Client: The target is the probable chemoreceptor glutamine deamidase CheD from bacteria.

Target sequence: MKKIFVKIGEMKYGETPDILVTMGLGSCVGVAIYDVRKKRGALLHFLLPENTRDDDNPFKYGNPGIRETLKFLVNRGSIKSDLEAKIVGGSVMFAQLLKNPDSAIGKRNIEIARKILEQEGVSITGEDVGGDYGRSMEFNLESGEVRVTSYKAGEKVI

Starting minibinder: GAEEIMRAIREEISHYGREEAYAFLLEQQFELEHLLENSEDEHQREGVIMVLNAVKELLEELQ

This is the structural model for those sequences.
């Protein structure tokens, strides 16, 4: 068993019994993709909804980062119908500085994650999103469970 | 306002270990930089700059 840390703008792969960890989720979204049959998956930590700057790192973005994460797993032999997703984060910490709350990066990140996963036919089986506080997540490849922690909301398994 | 947000950030990280606080603050820096790049409102920009400077100072304290 090893813990593999996933930083902002990264995607990391793991297999049972690895634990993939990402910390400090505010407006960013962590996307855990689990292959329920092979007991392996990936954790993506993206920070912006769309790649509008022709950036060569897709994992900074929900689109195309989520699609690239799914392609990675399929290229390694996963079957898309065996994949399920859990999403964490997308908080709004700076609402008082925004002219339009609906344009908050956190909200847009949640929306893009749901949109892409729906388009790809991958079910979201757990969510812990929104609010105004930070979160960390641990993705256990043996069980498929995601443990979410925050000082404000405590601990939750999704 | 900006002062309330800075207090919230300090309160949040007071519950974290060093590595989690650093990761959280780094994300706040990225978001604030993005807001500054896309803001034309002078009042909004002033608030974002104040919070961004405080976040950068906190990041330096953790290194």
């Amino acid at each position: 068993m090893k813990k593999i840390f996933v930083k902002i703008g990264e995607m990391k792969y793991g297999e049972t019994p690895d634990i993939l960890v990402t910390m400090g989720l505010g407006s960013c979204v962590g996307v855990a993709i689990y292959d329920v049959r092979k007991k392996r998956g990936a954790l993506l930590h993206f920070l912006l909804p769309e790649n509008t700057r022709d950036d060569d790192n897709p994992f900074k973005y929900g689109n195309p980062g989520i699609r690239e994460t799914l392609k990675f797993l399929v290229n390694r032999g996963s079957i898309k119908s065996d994949l399920e997703a859990k999403i964490v984060g997308g908080s709004v910490m700076f609402a008082q500085l925004l002219k339009n709350p609906d344009s908050a990066i956190g909200k847009r990140n949640i929306e893009i994650a749901r949109k892409i996963l729906e388009q790809e036919g991958v079910s979201i089986t757990g969510e812990d999103v929104g609010g105004d506080y930070g979160r960390s997540m641990e993705f256990n490849l043996e069980s498929g469970e995601v443990r979410v922690t925050s000082y404000k909301a405590g601990e939750k398994v999704i | 306002g900006a002062e309330e947000i800075m207090r919230a950030i300090r309160e949040e990280i007071s519950h974290y270990g060093r590595e989690e606080a650093y990761a959280f603050l780094l994300e706040q820096q990225f978001e604030l930089e993005h807001l500054l790049e896309n803001s034309e409102d002078e009042h909004q920009r002033e608030g974002v700059i104040m919070v961004l400077n405080a976040v950068k100072e906190l990041l330096e304290e953790l290194q």

Consultant: All structures and binding effects here are computed predictions that only experiments could confirm.

Client: What happens with L32V and D41M in the binder?

Consultant: Together they are predicted to destabilize the complex greatly. L32 rests against target F94, which the shorter valine no longer steadily reaches. D41 forms a salt bridge with target K99, whereas uncharged methionine only grazes target L98. Binder G1 and E4 also lose hydrogen bonds to target Q96. Either edit could be responsible, and the starting sequence remains the working design.

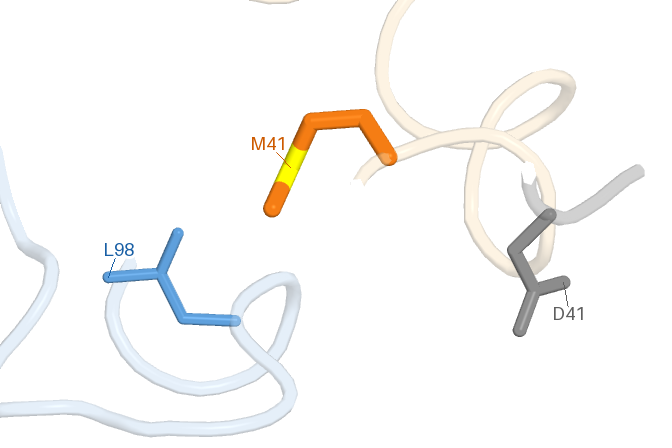
D41M near target L98, with the old binder overlaid on the new pose, the old side chain gray, the new one orange and target residues blue. The close-ups each come from a single predicted structure, whose polar contacts are dashed; only those that persist from model to model count as bonds in the text.

Client: How about E12D, E27I, L32F and Q44E?

Consultant: This variant is a far poorer predicted binder, with no reliable placement on the target. In the working design, E27 hydrogen-bonds to the backbone of the target's G26, S27 and C28 loop, which an isoleucine side chain cannot do. That is a plausible cause, but the other edits also alter contacts, at target G134, F94 and L97.

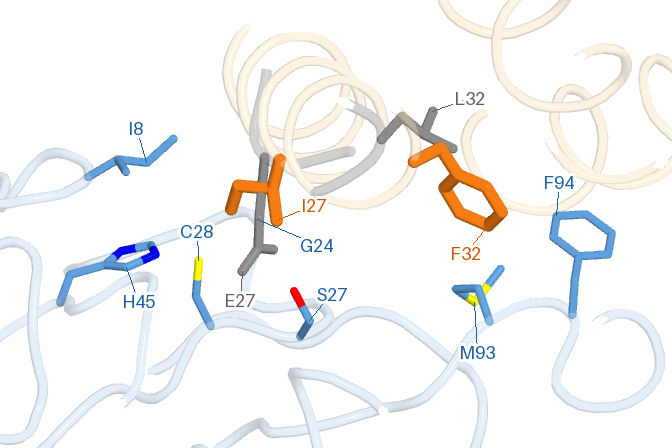
E27I and L32F with target residues including S27, C28 and F94.

Client: And E4Q with E27K?

Consultant: The pair is predicted to be severely damaging, and the binding arrangement is uncertain. Glutamine could in principle keep E4's hydrogen bond to target Q96. Lysine seems the likelier problem, since it brings a positive charge to a loop whose backbone NH groups suit an acceptor such as carboxylate.

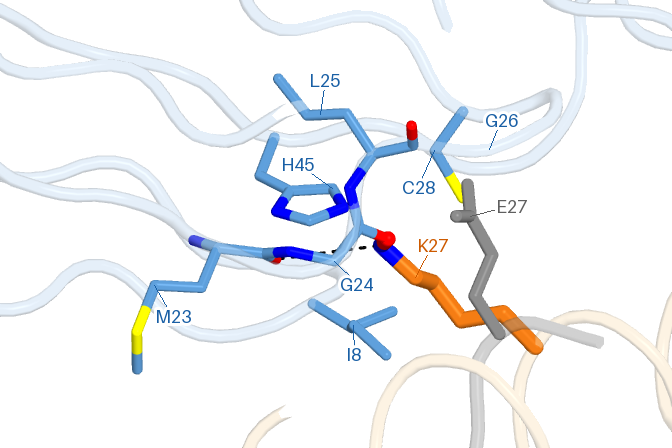
E27K with target L25, G26, C28 and H45.

Client: What do E12R, Q28V, L32F and D41N do?

Consultant: They are predicted to destabilize the complex heavily, leaving no dependable pose. E12R reverses the charge of a residue lying against target Y133 and Y151, Q28V and L32F reshape the surface facing target F94, and D41N removes the charge paired with target K99. Their effects cannot be separated.

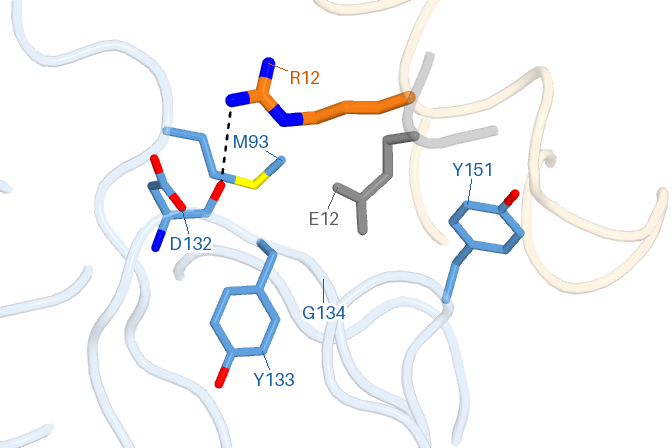
E12R with target Y133, G134 and Y151.

Client: What about I5V, E12L, E31H and Q44M?

Consultant: The result is a much poorer predicted binder whose position is unresolved. The original E12, E31 and Q44 hydrogen-bond to target G134, S27 and L97, respectively, while I5 touches target F94, Q96 and L97. Disturbing these polar contacts while trimming a hydrophobic one may be too much at once.

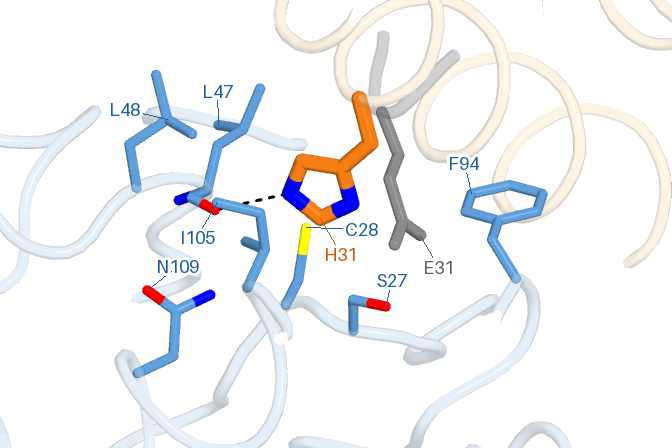
E31H with target S27, F94 and I105.

Client: Suppose the edits are E11L, A23G and E27L?

Consultant: That set is predicted to be very damaging, again without a trustworthy pose. E11 only brushes target Y151, but A23 lies against target M23, and glycine removes that methyl group and tends to loosen a helix. Leucine at 27 cannot hydrogen-bond to the target loop, which may be the larger loss.

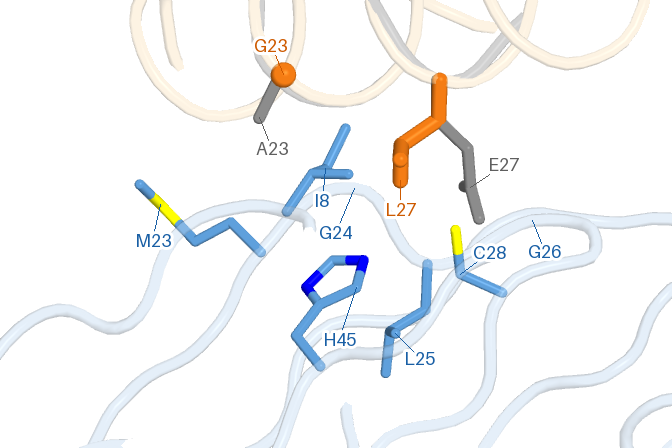
E27L and A23G, overlaid on the earlier design's pose, with target M23, G26 and C28.

Client: How do L32I and L35F fare?

Consultant: They are predicted to destabilize the complex. Isoleucine at 32 still meets target F94, but L35 touches both target F94 and L98, and phenylalanine keeps only L98. Shape seems to matter here as well as hydrophobicity. The working design is still the starting sequence.

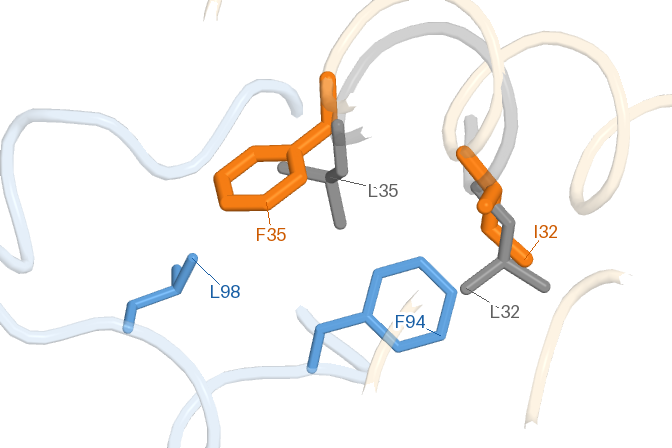
L35F and L32I with target F94 and L98.

Client: What comes of A8K and H43Y?

Consultant: This variant is a better predicted binder. A8 has no steady contact, whereas the long, positive lysine reaches target D132 and forms a salt bridge. Neither histidine nor tyrosine at 43 engages the target steadily in this comparison, so the bridge is the likelier explanation, though it is not isolated. Both edits enter the working design.

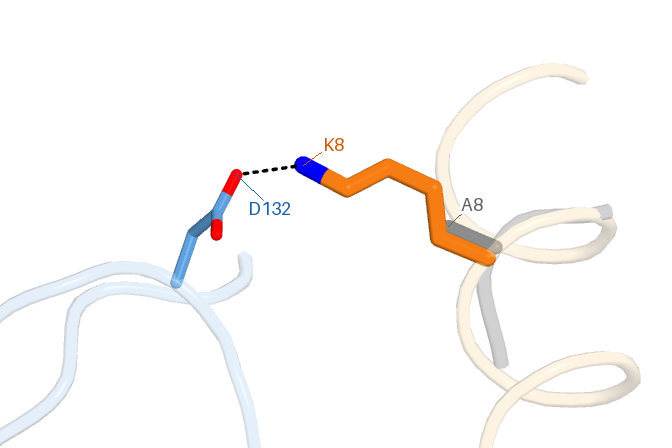
A8K with target D132.

Client: And H34Y, S39E and D41E?

Consultant: They are predicted to stabilize the complex, and all three are carried forward. Y34 covers target L48 and I105, as histidine does. S39 makes no steady contact, but E39 pairs with target R108, while E41 gives up the salt bridge to target K99.

The surroundings shift too. Binder E42 gains hydrogen bonds to target K99 and S103, and binder E27 gains one to target H45. Binder L35 leaves target F94 and L98, and binder E37 loses target R53. The benefit may come from this rearrangement as a whole.

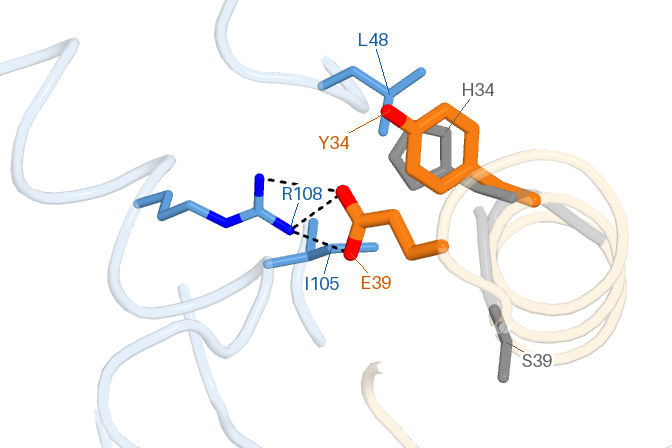
H34Y and S39E with target L48, I105 and R108.

Client: What is the effect of E20D and E31L?

Consultant: The pair is predicted to be damaging. The shorter D20 still touches target M23 but loses the hydrogen bond to target S136. L31 stays against target S27 and I105, yet cannot hydrogen-bond to S27 and no longer meets target F94. Glutamate's combination of reach and a polar tip probably matters at one or both sites.

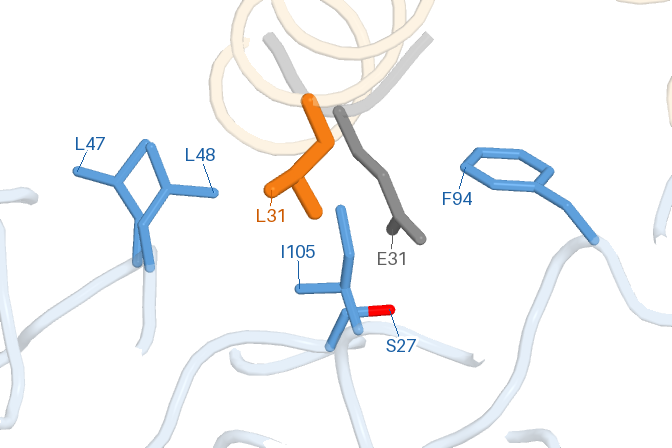
E31L with target S27, F94 and I105.

Client: How about E12H, E19F, N38Q and Y43V?

Consultant: These are predicted to be tolerated, with essentially no change. H12 preserves glutamate's contacts with target Y133 and Y151 and its hydrogen bond to the G134 backbone, adding target M93. F19 settles against target F5 and M23, and position 38 still only grazes target R53. V43 loosens the contact that Y43 now makes with target L97 and L98. Gains and losses may cancel, and the working design stays.

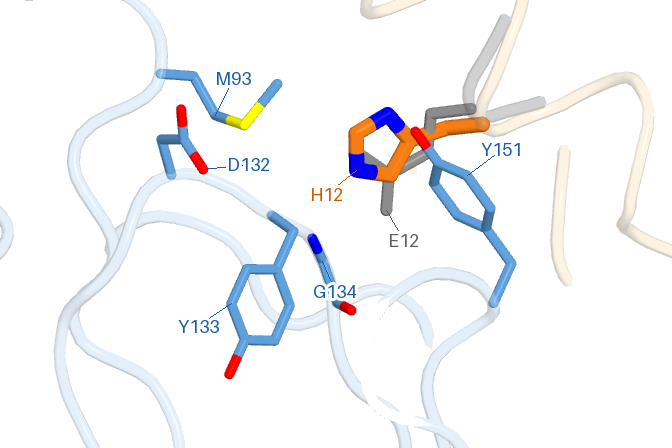
E12H with target M93, Y133, G134 and Y151.

Client: And Y34H, M50A and N53D?

Consultant: They too are predicted to be tolerated, leaving the outcome about level. H34 keeps target L48 but loses I105, and binder positions 50 and 53 make no steady contact before or after. Tyrosine therefore seems dispensable at 34, though these edits are not adopted.

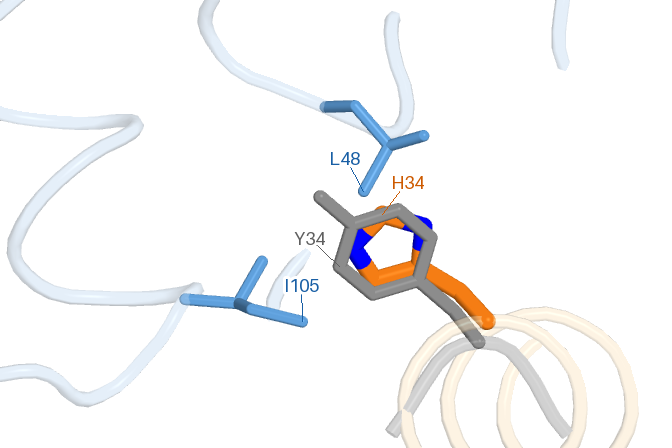
Y34H with target L48 and I105.

Client: What happens with Y34V and E42W?

Consultant: The variant is a poorer predicted binder. Valine keeps target I105 but loses L48, which both rings reach. E42 has a backbone hydrogen bond with target K99 and another bond to S103, while the bulky W42 merely skims target L97, L98 and K99. Binder E41 takes over the backbone bond, apparently without making up for the losses.

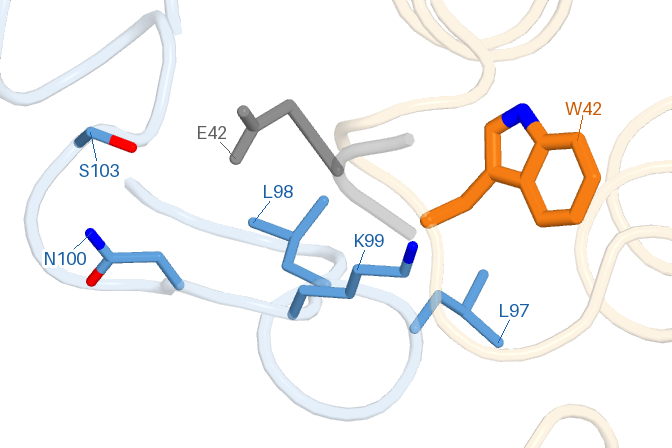
E42W with target L97, L98, K99 and S103.

Client: What do E27W, Q28G, F30L and E39W do?

Consultant: They are predicted to destabilize the complex. W27 spreads across the target loop to M93 and F94 and hydrogen-bonds to S27, but lacks glutamate's bonds to the loop backbone. G28 has little contact left with target F94, L30 keeps target I8 and adds L47, and W39 loses the salt bridge to target R108. The added bulk does not seem to replace the polar contacts.

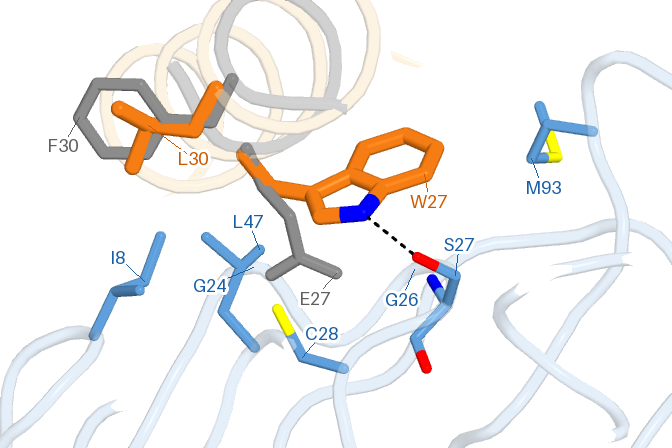
E27W and F30L with target I8, G26, S27, C28 and L47.

Client: And I9V with L35N?

Consultant: That combination is predicted to be damaging. Position 9 is marginal either way, moving from a light touch on target F94 to one on M93. L35 now rests on target I105, which the smaller, polar asparagine hardly reaches, so lost hydrophobic contact is the likelier cause.

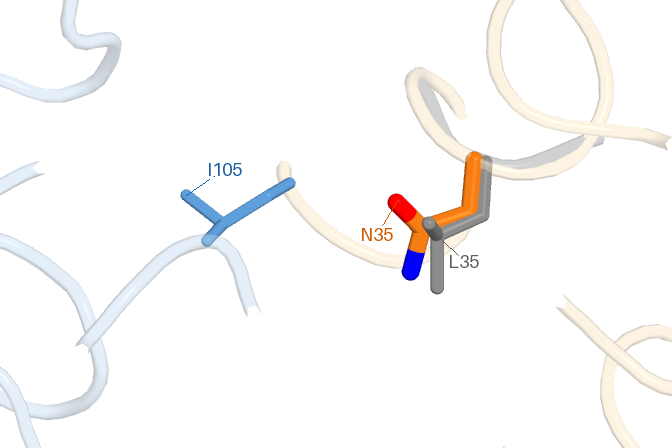
L35N with target I105.

Client: How do A23F and E41D fare?

Consultant: They give a far poorer predicted binder. F23 meets target F5 in place of alanine's partner, target M23. D41 regains the salt bridge to target K99, but binder E39 loses target R108 and binder E27 loses its bond to the target S27 backbone. The large ring may push the helix out of position, although the edits are not separated.

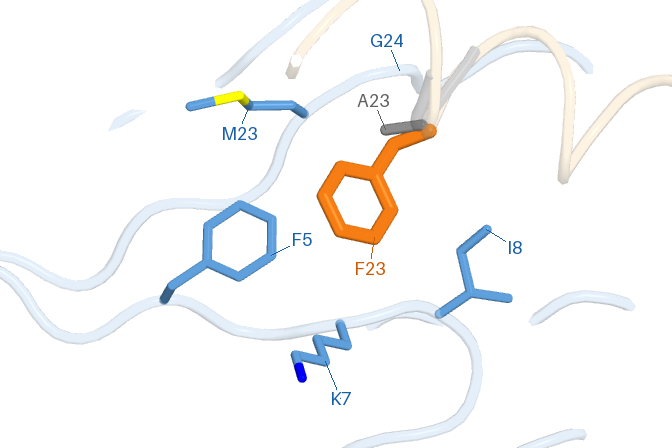
A23F with target F5, I8 and M23.

Client: What about E27D, Q28G, Y34H and Q44D?

Consultant: These are predicted to be advantageous, and all four join the working design. D27 keeps the hydrogen bonds to the backbone of target G26, S27 and C28 and adds another to S27, while giving up target H45. G28 only brushes target F94, and H34 covers target L48 and I105 as tyrosine does. D44 retains the backbone bond with target L97 but loses the bond to Q96.

Nearby, binder L26 gains target I8, binder L35 returns to target L98, and binder E37 regains target R53. A shorter carboxylate may let the helix sit more snugly, but no single edit can take the credit.

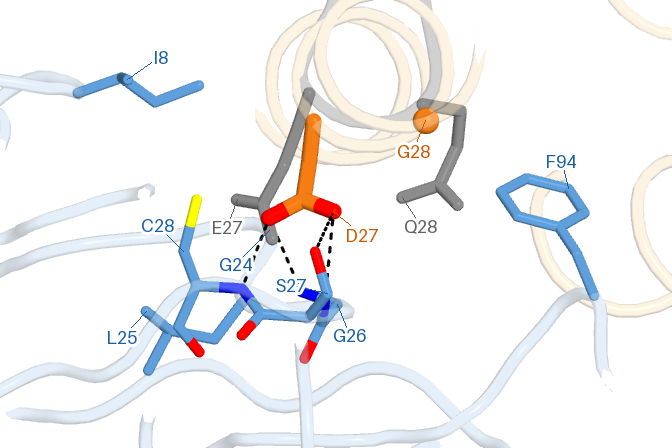
E27D and Q28G with target G26, S27, C28 and F94.

Client: Which design comes out best overall?

Consultant: The one just described. It is a far better predicted binder than the start, with a confidently modelled interface, and carries A8K, E27D, Q28G, S39E, D41E, H43Y and Q44D.

Final sequence: GAEEIMRKIREEISHYGREEAYAFLLDGQFELEHLLENEEEEYDREGVIMVLNAVKELLEELQ

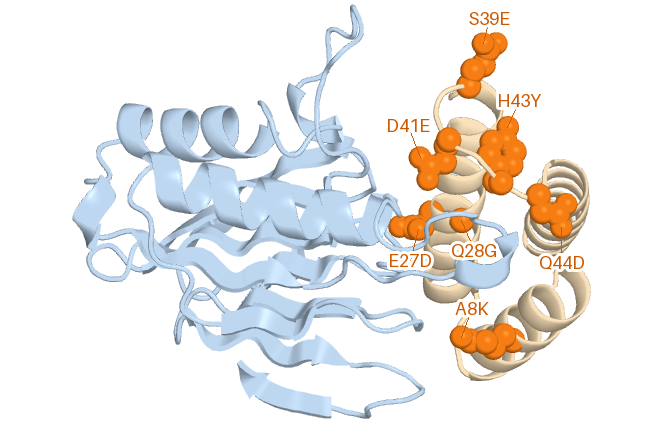
The final complex, with the target pale blue, the binder pale orange and side chains that differ from the start as orange spheres.

Client: So what does this target want from a binder?

Consultant: The predictions favor a carboxylate at binder position 27, bonded to the backbone of target G26, S27 and C28. Aspartate and glutamate both serve, while every variant with a hydrophobic or positive residue there fares worse, always alongside other edits. Around it, they favor hydrogen-bonding side chains with enough reach: E20 for target S136, E31 for target S27, and glutamate or histidine at 12 for target G134.

Hydrophobic support comes from binder I5, L32 and L35 against target F94, L97 and L98, with a small alanine at 23 on target M23 and a histidine or tyrosine ring at 34 on target L48. At the edges, the best design pairs binder K8 with target D132, E37 with target R53 and E42 with target K99, though such bridges shift between variants.

The predictions argue against bulky rings at 23 or 42, replacing the leucines at 32 and 35, and trading the central hydrogen bonds for hydrophobic bulk. Because the edits come in groups, each of these preferences remains an inference.